The target was a DUF222 domain-containing protein from Chloroflexota.

Target sequence: MDTTPTIPPQLEDAVRAEAKAHGFDETATRWLTLLLQDDPTLPAPTAGAMVARVCQLPIGVDLAALDVTLQHLRGRNPAELTTSERRVTAMLLKDLVSQAHALLAAIT

Starting minibinder: SEVEEMLEVARRAYRVFSRNPERVSPEFERLAVSLMRLIYRVVYRGEPMSDEVREERRSLISSLRRILRRIQ

The predicted pose of the binder on its target:
Amino acid sequence: MDTTPTIPPQLEDAVRAEAKAHGFDETATRWLTLLLQDDPTLPAPTAGAMVARVCQLPIGVDLAALDVTLQHLRGRNPAELTTSERRVTAMLLKDLVSQAHALLAAIT
Amino acid sequence: SEVEEMLEVARRAYRVFSRNPERVSPEFERLAVSLMRLIYRVVYRGEPMSDEVREERRSLISSLRRILRRIQ
């Protein structure tokens, strides 16, 4: 018998949409909710942009996009690549690994 | 600038709350959201940086920085 206050369905839908669009974590989603609850005249896309500007770590967005791309690549069948495509892919992957190592070294 | 400082403090507050949620209070969160609302008024609504807005900015930033220093 949880008596947690219920968020209006329209507000909940707007918050969910903005959080999905921006990749918000729990904290950013909560701050978005609080902003919209406190000011009904604040447009949800504007609030989302504000929260994104404050709460979103730029590198986290880039890492998420990279992860999706890598998952996509891993799903491809290597047997479907031509010899030329395999060579280029290997070269680009080696460069990617080198760049990842450099980035890791820079932040540690 | 005065806007850049507000953004910096809001970002720092977000990072602390996100990393150490057990060490923050409802007051800290309320202050952080109030600062974000002030950013909305100044940046998105174009409210001028009047003496009253500057005082609100100073008060919010001071309060948030005091809490941030205690959390370390």
């Amino acid at each position: 018998m949880d008596t947690t206050p219920t968020i209006p369905p329209q507000l909940e839908d707007a918050v969910r949409a903005e959080a999905k669009a921006h990749g918000f974590d729990e904290t950013a989603t909560r701050w978005l909710t609080l902003l919209l609850q406190d000011d009904p005249t604040l447009p949800a896309p504007t609030a989302g942009a504000m929260v994104a500007r404050v709460c979103q770590l730029p590198i986290g967005v880039d890492l998420a996009a990279l992860d999706v791309t890598l998952q996509h690549l891993r799903g491809r069948n290597p047997a479907e690549l031509t010899t030329s495509e395999r060579r280029v892919t290997a070269m680009l992957l080696k460069d990617l690994v080198s760049q990842a190592h450099a980035l890791l070294a820079a932040i540690t | 600038s005065e806007v850049e400082e507000m953004l910096e403090v809001a970002r720092r507050a977000y990072r602390v709350f996100s990393r150490n949620p057990e060490r923050v209070s409802p007051e800290f969160e309320r202050l952080a959201v109030s600062l974000m609302r002030l950013i909305y008024r100044v940046v998105y609504r174009g409210e001028p940086m009047s003496d009253e807005v500057r005082e609100e900015r100073r008060s919010l930033i001071s309060s948030l920085r005091r809490i941030l220093r205690r959390i370390q």

All structures and effects described here came from computational predictions assessed at the binding interface, and none was measured.

## Step 1: positions 7, 40 and 44

Given p.Leu7Asn, p.Tyr40Glu and p.Tyr44Phe, the binder was predicted to bind far worse. No reliable complex emerged. Leu7 had rested against target Arg53, and both tyrosines against target Thr46 and Met50, with Tyr40 also reaching Leu42. A carboxylate probably suited this largely nonpolar patch poorly. The parent sequence, the best design so far, was retained.

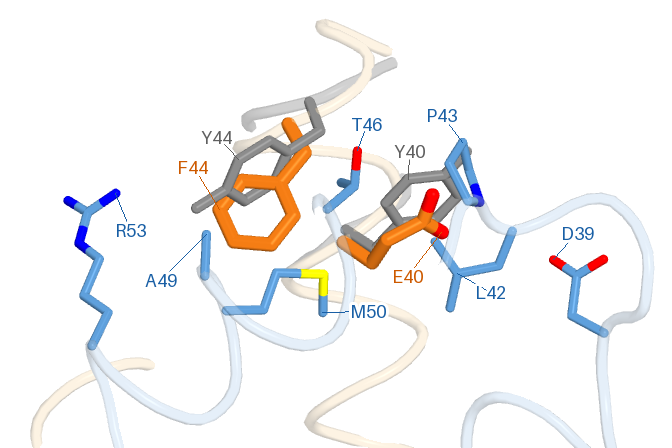
Binder p.Tyr40Glu and p.Tyr44Phe overlaid on the parent pose near target Leu42, Thr46 and Met50, with old side chains gray, new ones orange and target residues blue. These views use one predicted model apiece and draw its polar contacts as dashes; a bond that most other predictions lack is treated as absent in the text.

## Step 2: positions 7, 14 and 36

Under p.Leu7Lys, p.Tyr14Trp and p.Met36Val, the modelled interface became far weaker, and the binder could not be placed with confidence. Tyr14 had hydrogen-bonded to target Asp25, while Met36 had lain among target Trp31, Leu35, Met50, Val51 and Val54. Tryptophan lacked the hydroxyl, valine had less reach, and lysine brought positive charge toward target Arg53. Any could have contributed.

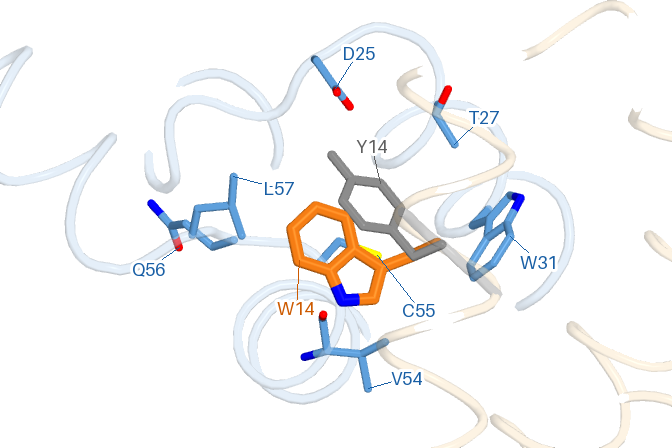
Binder p.Tyr14Trp overlaid on the parent pose near target Asp25, Thr27 and Trp31.

## Step 3: positions 29 and 36

Per the model, p.Glu29Leu with p.Met36Trp severely impaired recognition of the target, leaving no dependable pose. Leucine could replace neither the salt bridge from Glu29 to target Arg30 nor its hydrogen bond to Trp31. A rigid indole may also have crowded the hydrophobic site that flexible Met36 had occupied.

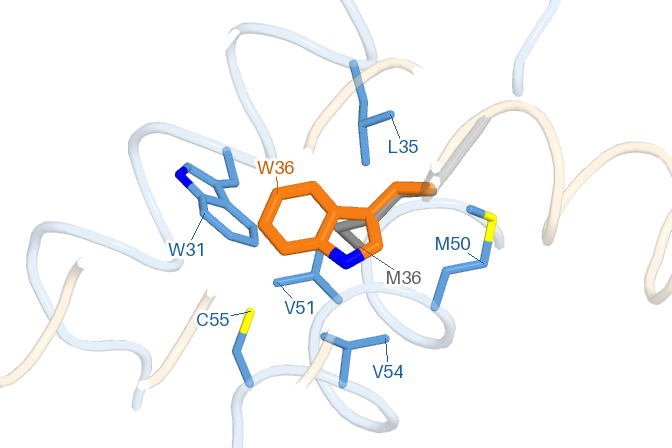
Binder p.Met36Trp overlaid on the parent pose near target Trp31, Leu35 and Met50.

## Step 4: positions 15 and 44

Swapped into the parent sequence, p.Arg15Ile and p.Tyr44Arg reduced predicted binding. Position 15 made no lasting contact before or after. Arg44 still touched target Thr46 but lost Met50, which binder Ile39 now met. An aromatic ring probably covered that methionine better than a charged side chain did.

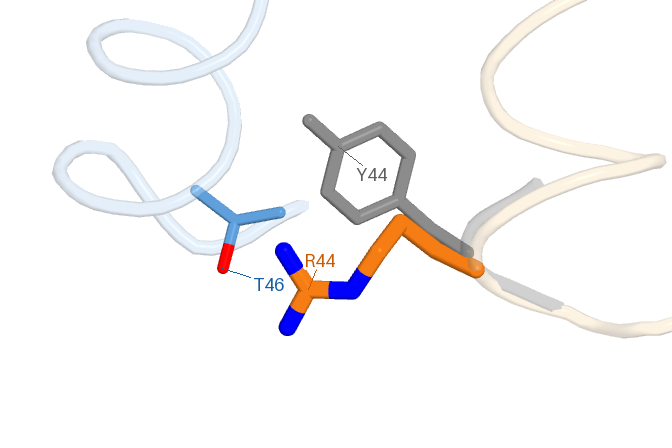
Binder p.Tyr44Arg near target Thr46, with the earlier binder overlaid on the new pose.

## Step 5: positions 7 and 11

With p.Leu7Tyr and p.Arg11Ser, the binder was expected to bind better. Tyr7 kept the contact with target Arg53 and extended to Val54. Arg11 had hydrogen-bonded to the backbone of target Arg53, but at the price of holding like charges together. Ser11 instead bonded to the target's Val54 backbone and touched Gln56, while binder Ile39 gained target Met50. Broader packing and relief of repulsion were both plausible causes. This variant became the parent sequence.

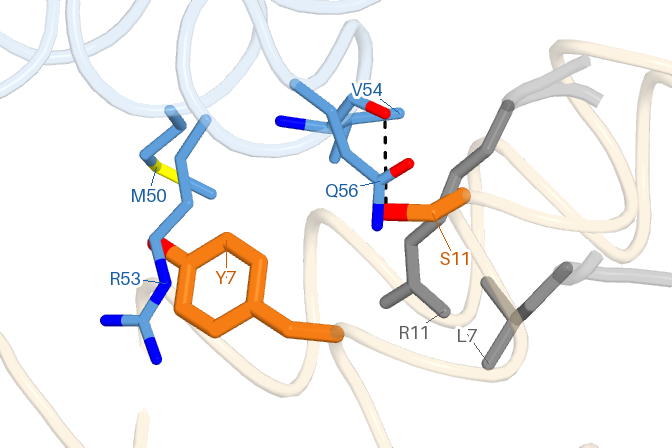
Binder p.Leu7Tyr and p.Arg11Ser beside target Arg53, Val54 and Gln56.

## Step 6: positions 13 and 36

Under p.Ala13Glu and p.Met36Asp, the computed interface weakened greatly, and no trustworthy arrangement was found. Ala13 had only grazed target Trp31, whereas Met36 had been surrounded by hydrophobic target residues. Burying aspartate there, stripped of water and without a countercharge, was the likelier problem.

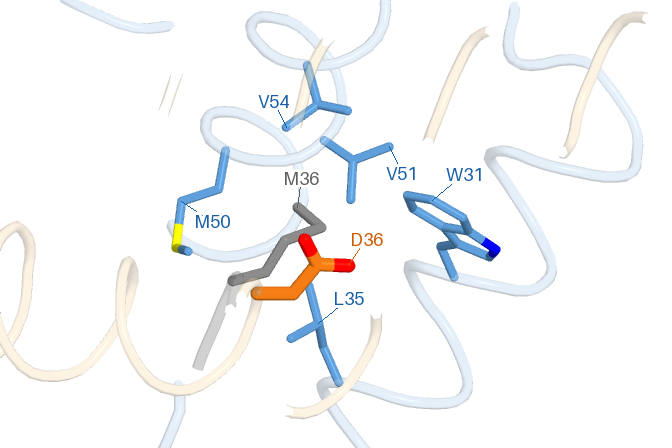
Binder p.Met36Asp overlaid on the parent pose near target Leu35, Met50 and Val54.

## Step 7: positions 18, 36 and 55

According to the model, p.Ser18Lys, p.Met36Leu and p.Glu55Arg left recognition about the same. Lys18 traded serine's contact with target Thr27 for a salt bridge to Asp25. Leu36 kept target Leu35, Met50 and Val54 but lost Trp31 and Val51, and position 55 stayed out of steady contact. Gains and losses may have cancelled, and the mutations were not kept.

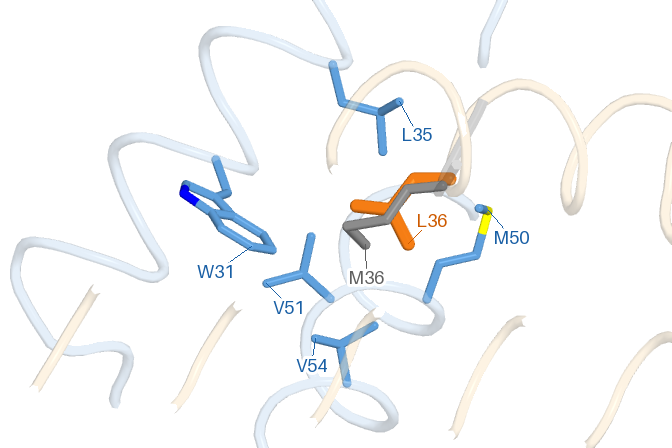
Binder p.Met36Leu among target Leu35, Met50 and Val54.

## Step 8: positions 36, 37 and 45

Introduced into the parent sequence, p.Met36Glu, p.Arg37Pro and p.Arg45His sharply impaired predicted binding, and the pose became uncertain. Arg37 had formed salt bridges with target Asp38 and Asp39, and Arg45 with Asp39. Besides removing those arginines, the mutations put a charge in the hydrophobic site and a proline within the binder's second helix, probably distorting it.

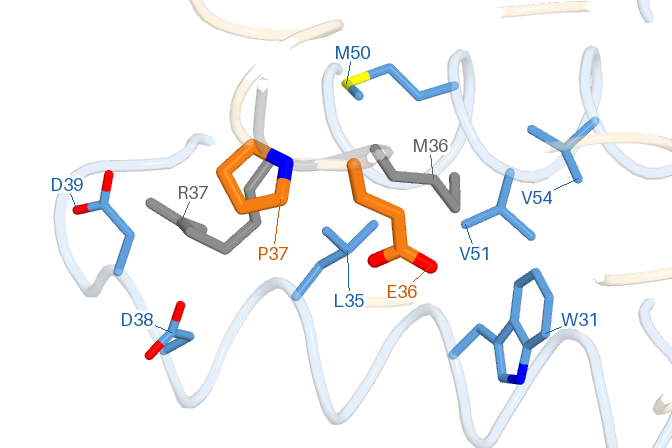
Binder p.Met36Glu and p.Arg37Pro overlaid on the parent pose near target Leu35, Asp38 and Asp39.

## Step 9: positions 14 and 36

Given p.Tyr14Met and p.Met36Phe, the binder was predicted to bind much worse, with no convincing complex. Methionine could not reproduce tyrosine's hydrogen bond to target Asp25, and offered no ring to pack against target Thr27, Ala28, Trp31, Val54 and Cys55. Phe36, like tryptophan earlier, may have been too bulky. Their effects could not be separated.

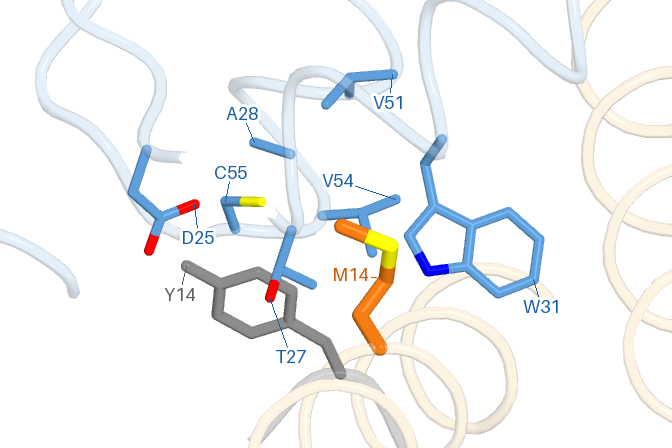
Binder p.Tyr14Met near target Asp25, Trp31 and Cys55.

## Step 10: positions 7 and 29

Under p.Tyr7Gln and p.Glu29Trp, the modelled interface became far weaker and lacked a reliable geometry. The binder gave up both the ring lying on target Arg53 and Val54 and the carboxylate paired with target Arg30. Tryptophan's extra surface apparently did not compensate.

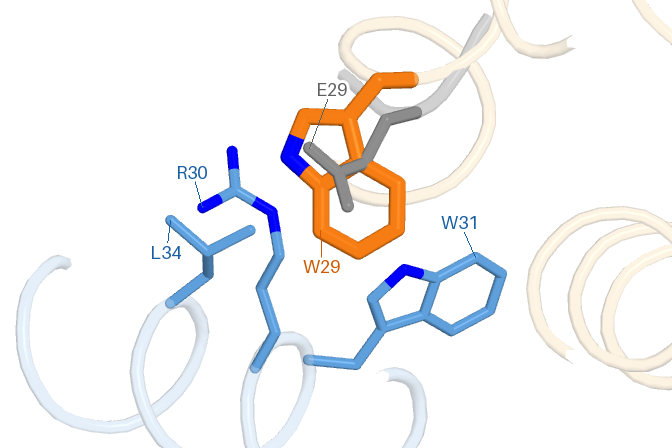
Binder p.Glu29Trp overlaid on the parent pose near target Arg30, Trp31 and Leu34.

## Step 11: positions 10, 15 and 37

Per the model, p.Ala10Leu, p.Arg15Lys and p.Arg37Asn left recognition essentially intact. Leu10 still touched target Val54, and Lys15 preserved a hydrogen bond to target Gln56. Asn37 replaced arginine's salt bridges with a hydrogen bond to target Asp39, suggesting that a neutral polar group could serve. Elsewhere, binder Val43 gained a backbone hydrogen bond to target His72, while binder Glu29 lost target Trp31. The parent sequence stood.

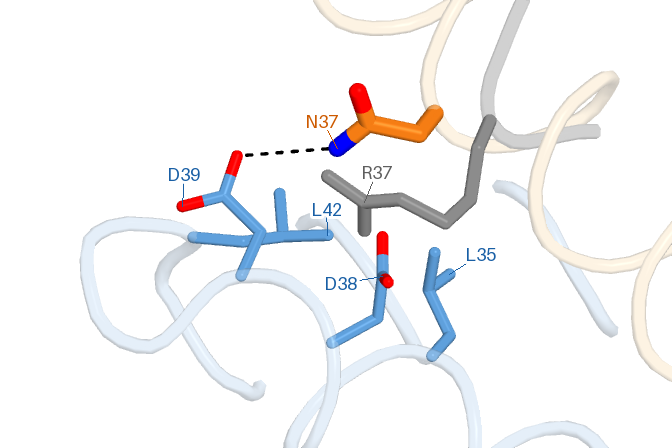
Binder p.Arg37Asn beside target Asp38 and Asp39.

## Step 12: positions 29 and 37

Placed in the parent sequence, p.Glu29Val and p.Arg37Thr greatly reduced expected binding, and no credible pose remained. Salt bridges to target Arg30, Asp38 and Asp39 were forfeited, and both β-branched replacements were poor helix formers. Since asparagine had been tolerated at 37, suspicion fell more on losing Glu29.

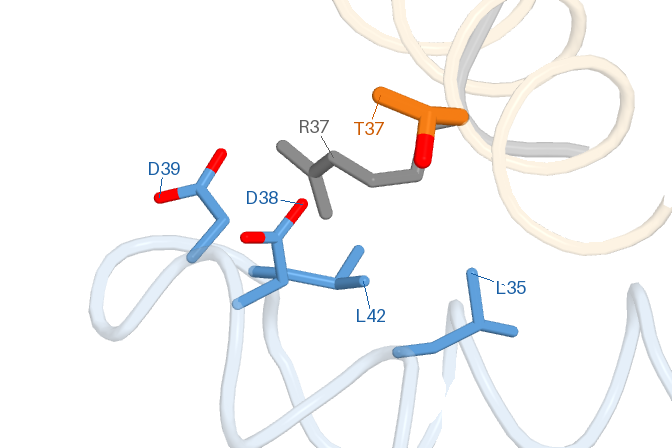
Binder p.Arg37Thr overlaid on the parent pose near target Asp38 and Asp39.

## Step 13: positions 7, 18 and 40

With p.Tyr7Gln, p.Ser18Tyr and p.Tyr40Val, the binder was predicted to bind worse. Gln7 only brushed target Arg53, and Tyr18 lay against target Asp25 rather than Thr27. Val40 held target Leu42 and Met50 but lost Pro43 and Thr46, and binder Met36 lost target Met50. Reduced packing at 7 and 40 probably accounted for the decline.

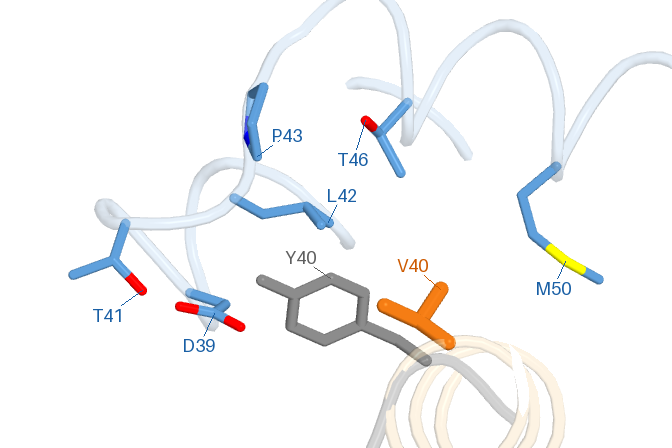
Binder p.Tyr40Val near target Leu42, Pro43, Thr46 and Met50.

## Step 14: positions 7, 11 and 39

Under p.Tyr7Asn, p.Ser11Lys and p.Ile39Leu, the computed interface became much weaker. Asn7 scarcely reached target Arg53. Lys11 touched target Val54 but lost serine's hydrogen bond to its backbone, and Leu39 lost steady contact with target Met50. Restoring a positive charge near target Arg53 may have added to the cost.

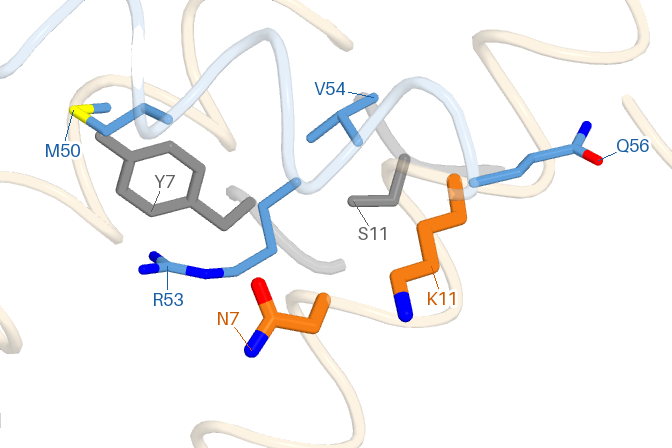
Binder p.Tyr7Asn and p.Ser11Lys near target Arg53, Val54 and Gln56.

## Step 15: positions 13, 17 and 40

In the model, p.Ala13Trp, p.Phe17Tyr and p.Tyr40Phe impaired recognition. Trp13 barely met target Trp31 despite its size, Tyr17 kept target Thr27 and Trp31, and Phe40 retained all of tyrosine's packing partners. The contacts did not explain the decline.

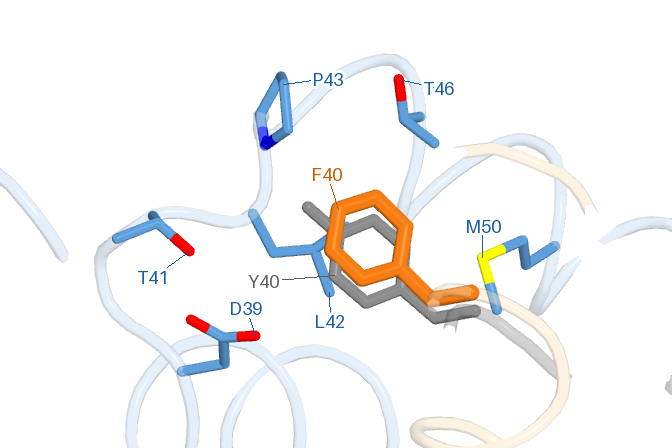
Binder p.Tyr40Phe near target Leu42, Pro43, Thr46 and Met50.

## Step 16: positions 17, 33 and 36

Swapped into the parent sequence, p.Phe17Ala, p.Val33Ile and p.Met36Leu boosted predicted binding. Ala17 nearly withdrew from target Thr27 and Trp31, Ile33 kept valine's contacts with target Trp31, Leu34 and Leu35, and Leu36 retained only target Leu35. Binder Tyr14 gained packing on target Asp25, while binder Tyr7 lost target Val54 and binder Glu29 lost target Trp31. These mostly diminished contacts did not explain the gain, although the helices may have settled more comfortably around target Trp31. All three mutations were kept.

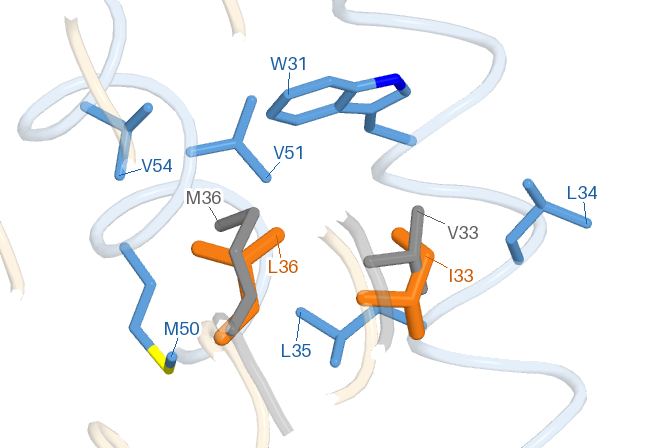
Binder p.Val33Ile and p.Met36Leu near target Trp31, Leu34 and Leu35.

## The resulting design

The best design combined p.Leu7Tyr, p.Arg11Ser, p.Phe17Ala, p.Val33Ile and p.Met36Leu. It was predicted to bind far better than the starting binder, with a confidently modelled interface.

Final sequence: SEVEEMYEVASRAYRVASRNPERVSPEFERLAISLLRLIYRVVYRGEPMSDEVREERRSLISSLRRILRRIQ

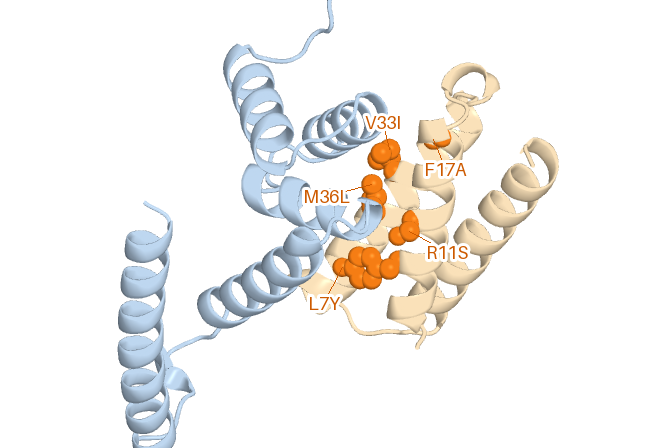
The whole final complex, with the target pale blue, the binder pale orange and side chains differing from the start shown as orange spheres.

Because mutations always came in groups, preferences at single positions remained inferences. On the binder's first helix, the predictions favored Tyr7 against target Arg53, a small neutral Ser11 bonding to the target's Val54 backbone, and Tyr14 linking target Asp25 to the surface around Trp31. Position 17 did not need a ring.

On the second helix, they favored Glu29 opposite target Arg30, and medium-sized hydrophobic residues, Ile33 and Leu36, at target Trp31, Leu34 and Leu35. Position 37 suited arginine or asparagine facing target Asp38 and Asp39. Ile39, Tyr40 and Tyr44 covered target Met50, with Tyr44 also reaching target Asp67, Val68 and Gln71.

The predictions argued against Asn, Gln or Lys at binder position 7, positive charge at 11, hydrophobic replacements for Glu29, acidic, aromatic or valine side chains at 36, proline or threonine at 37, and replacing the tyrosines at 14, 40 and 44.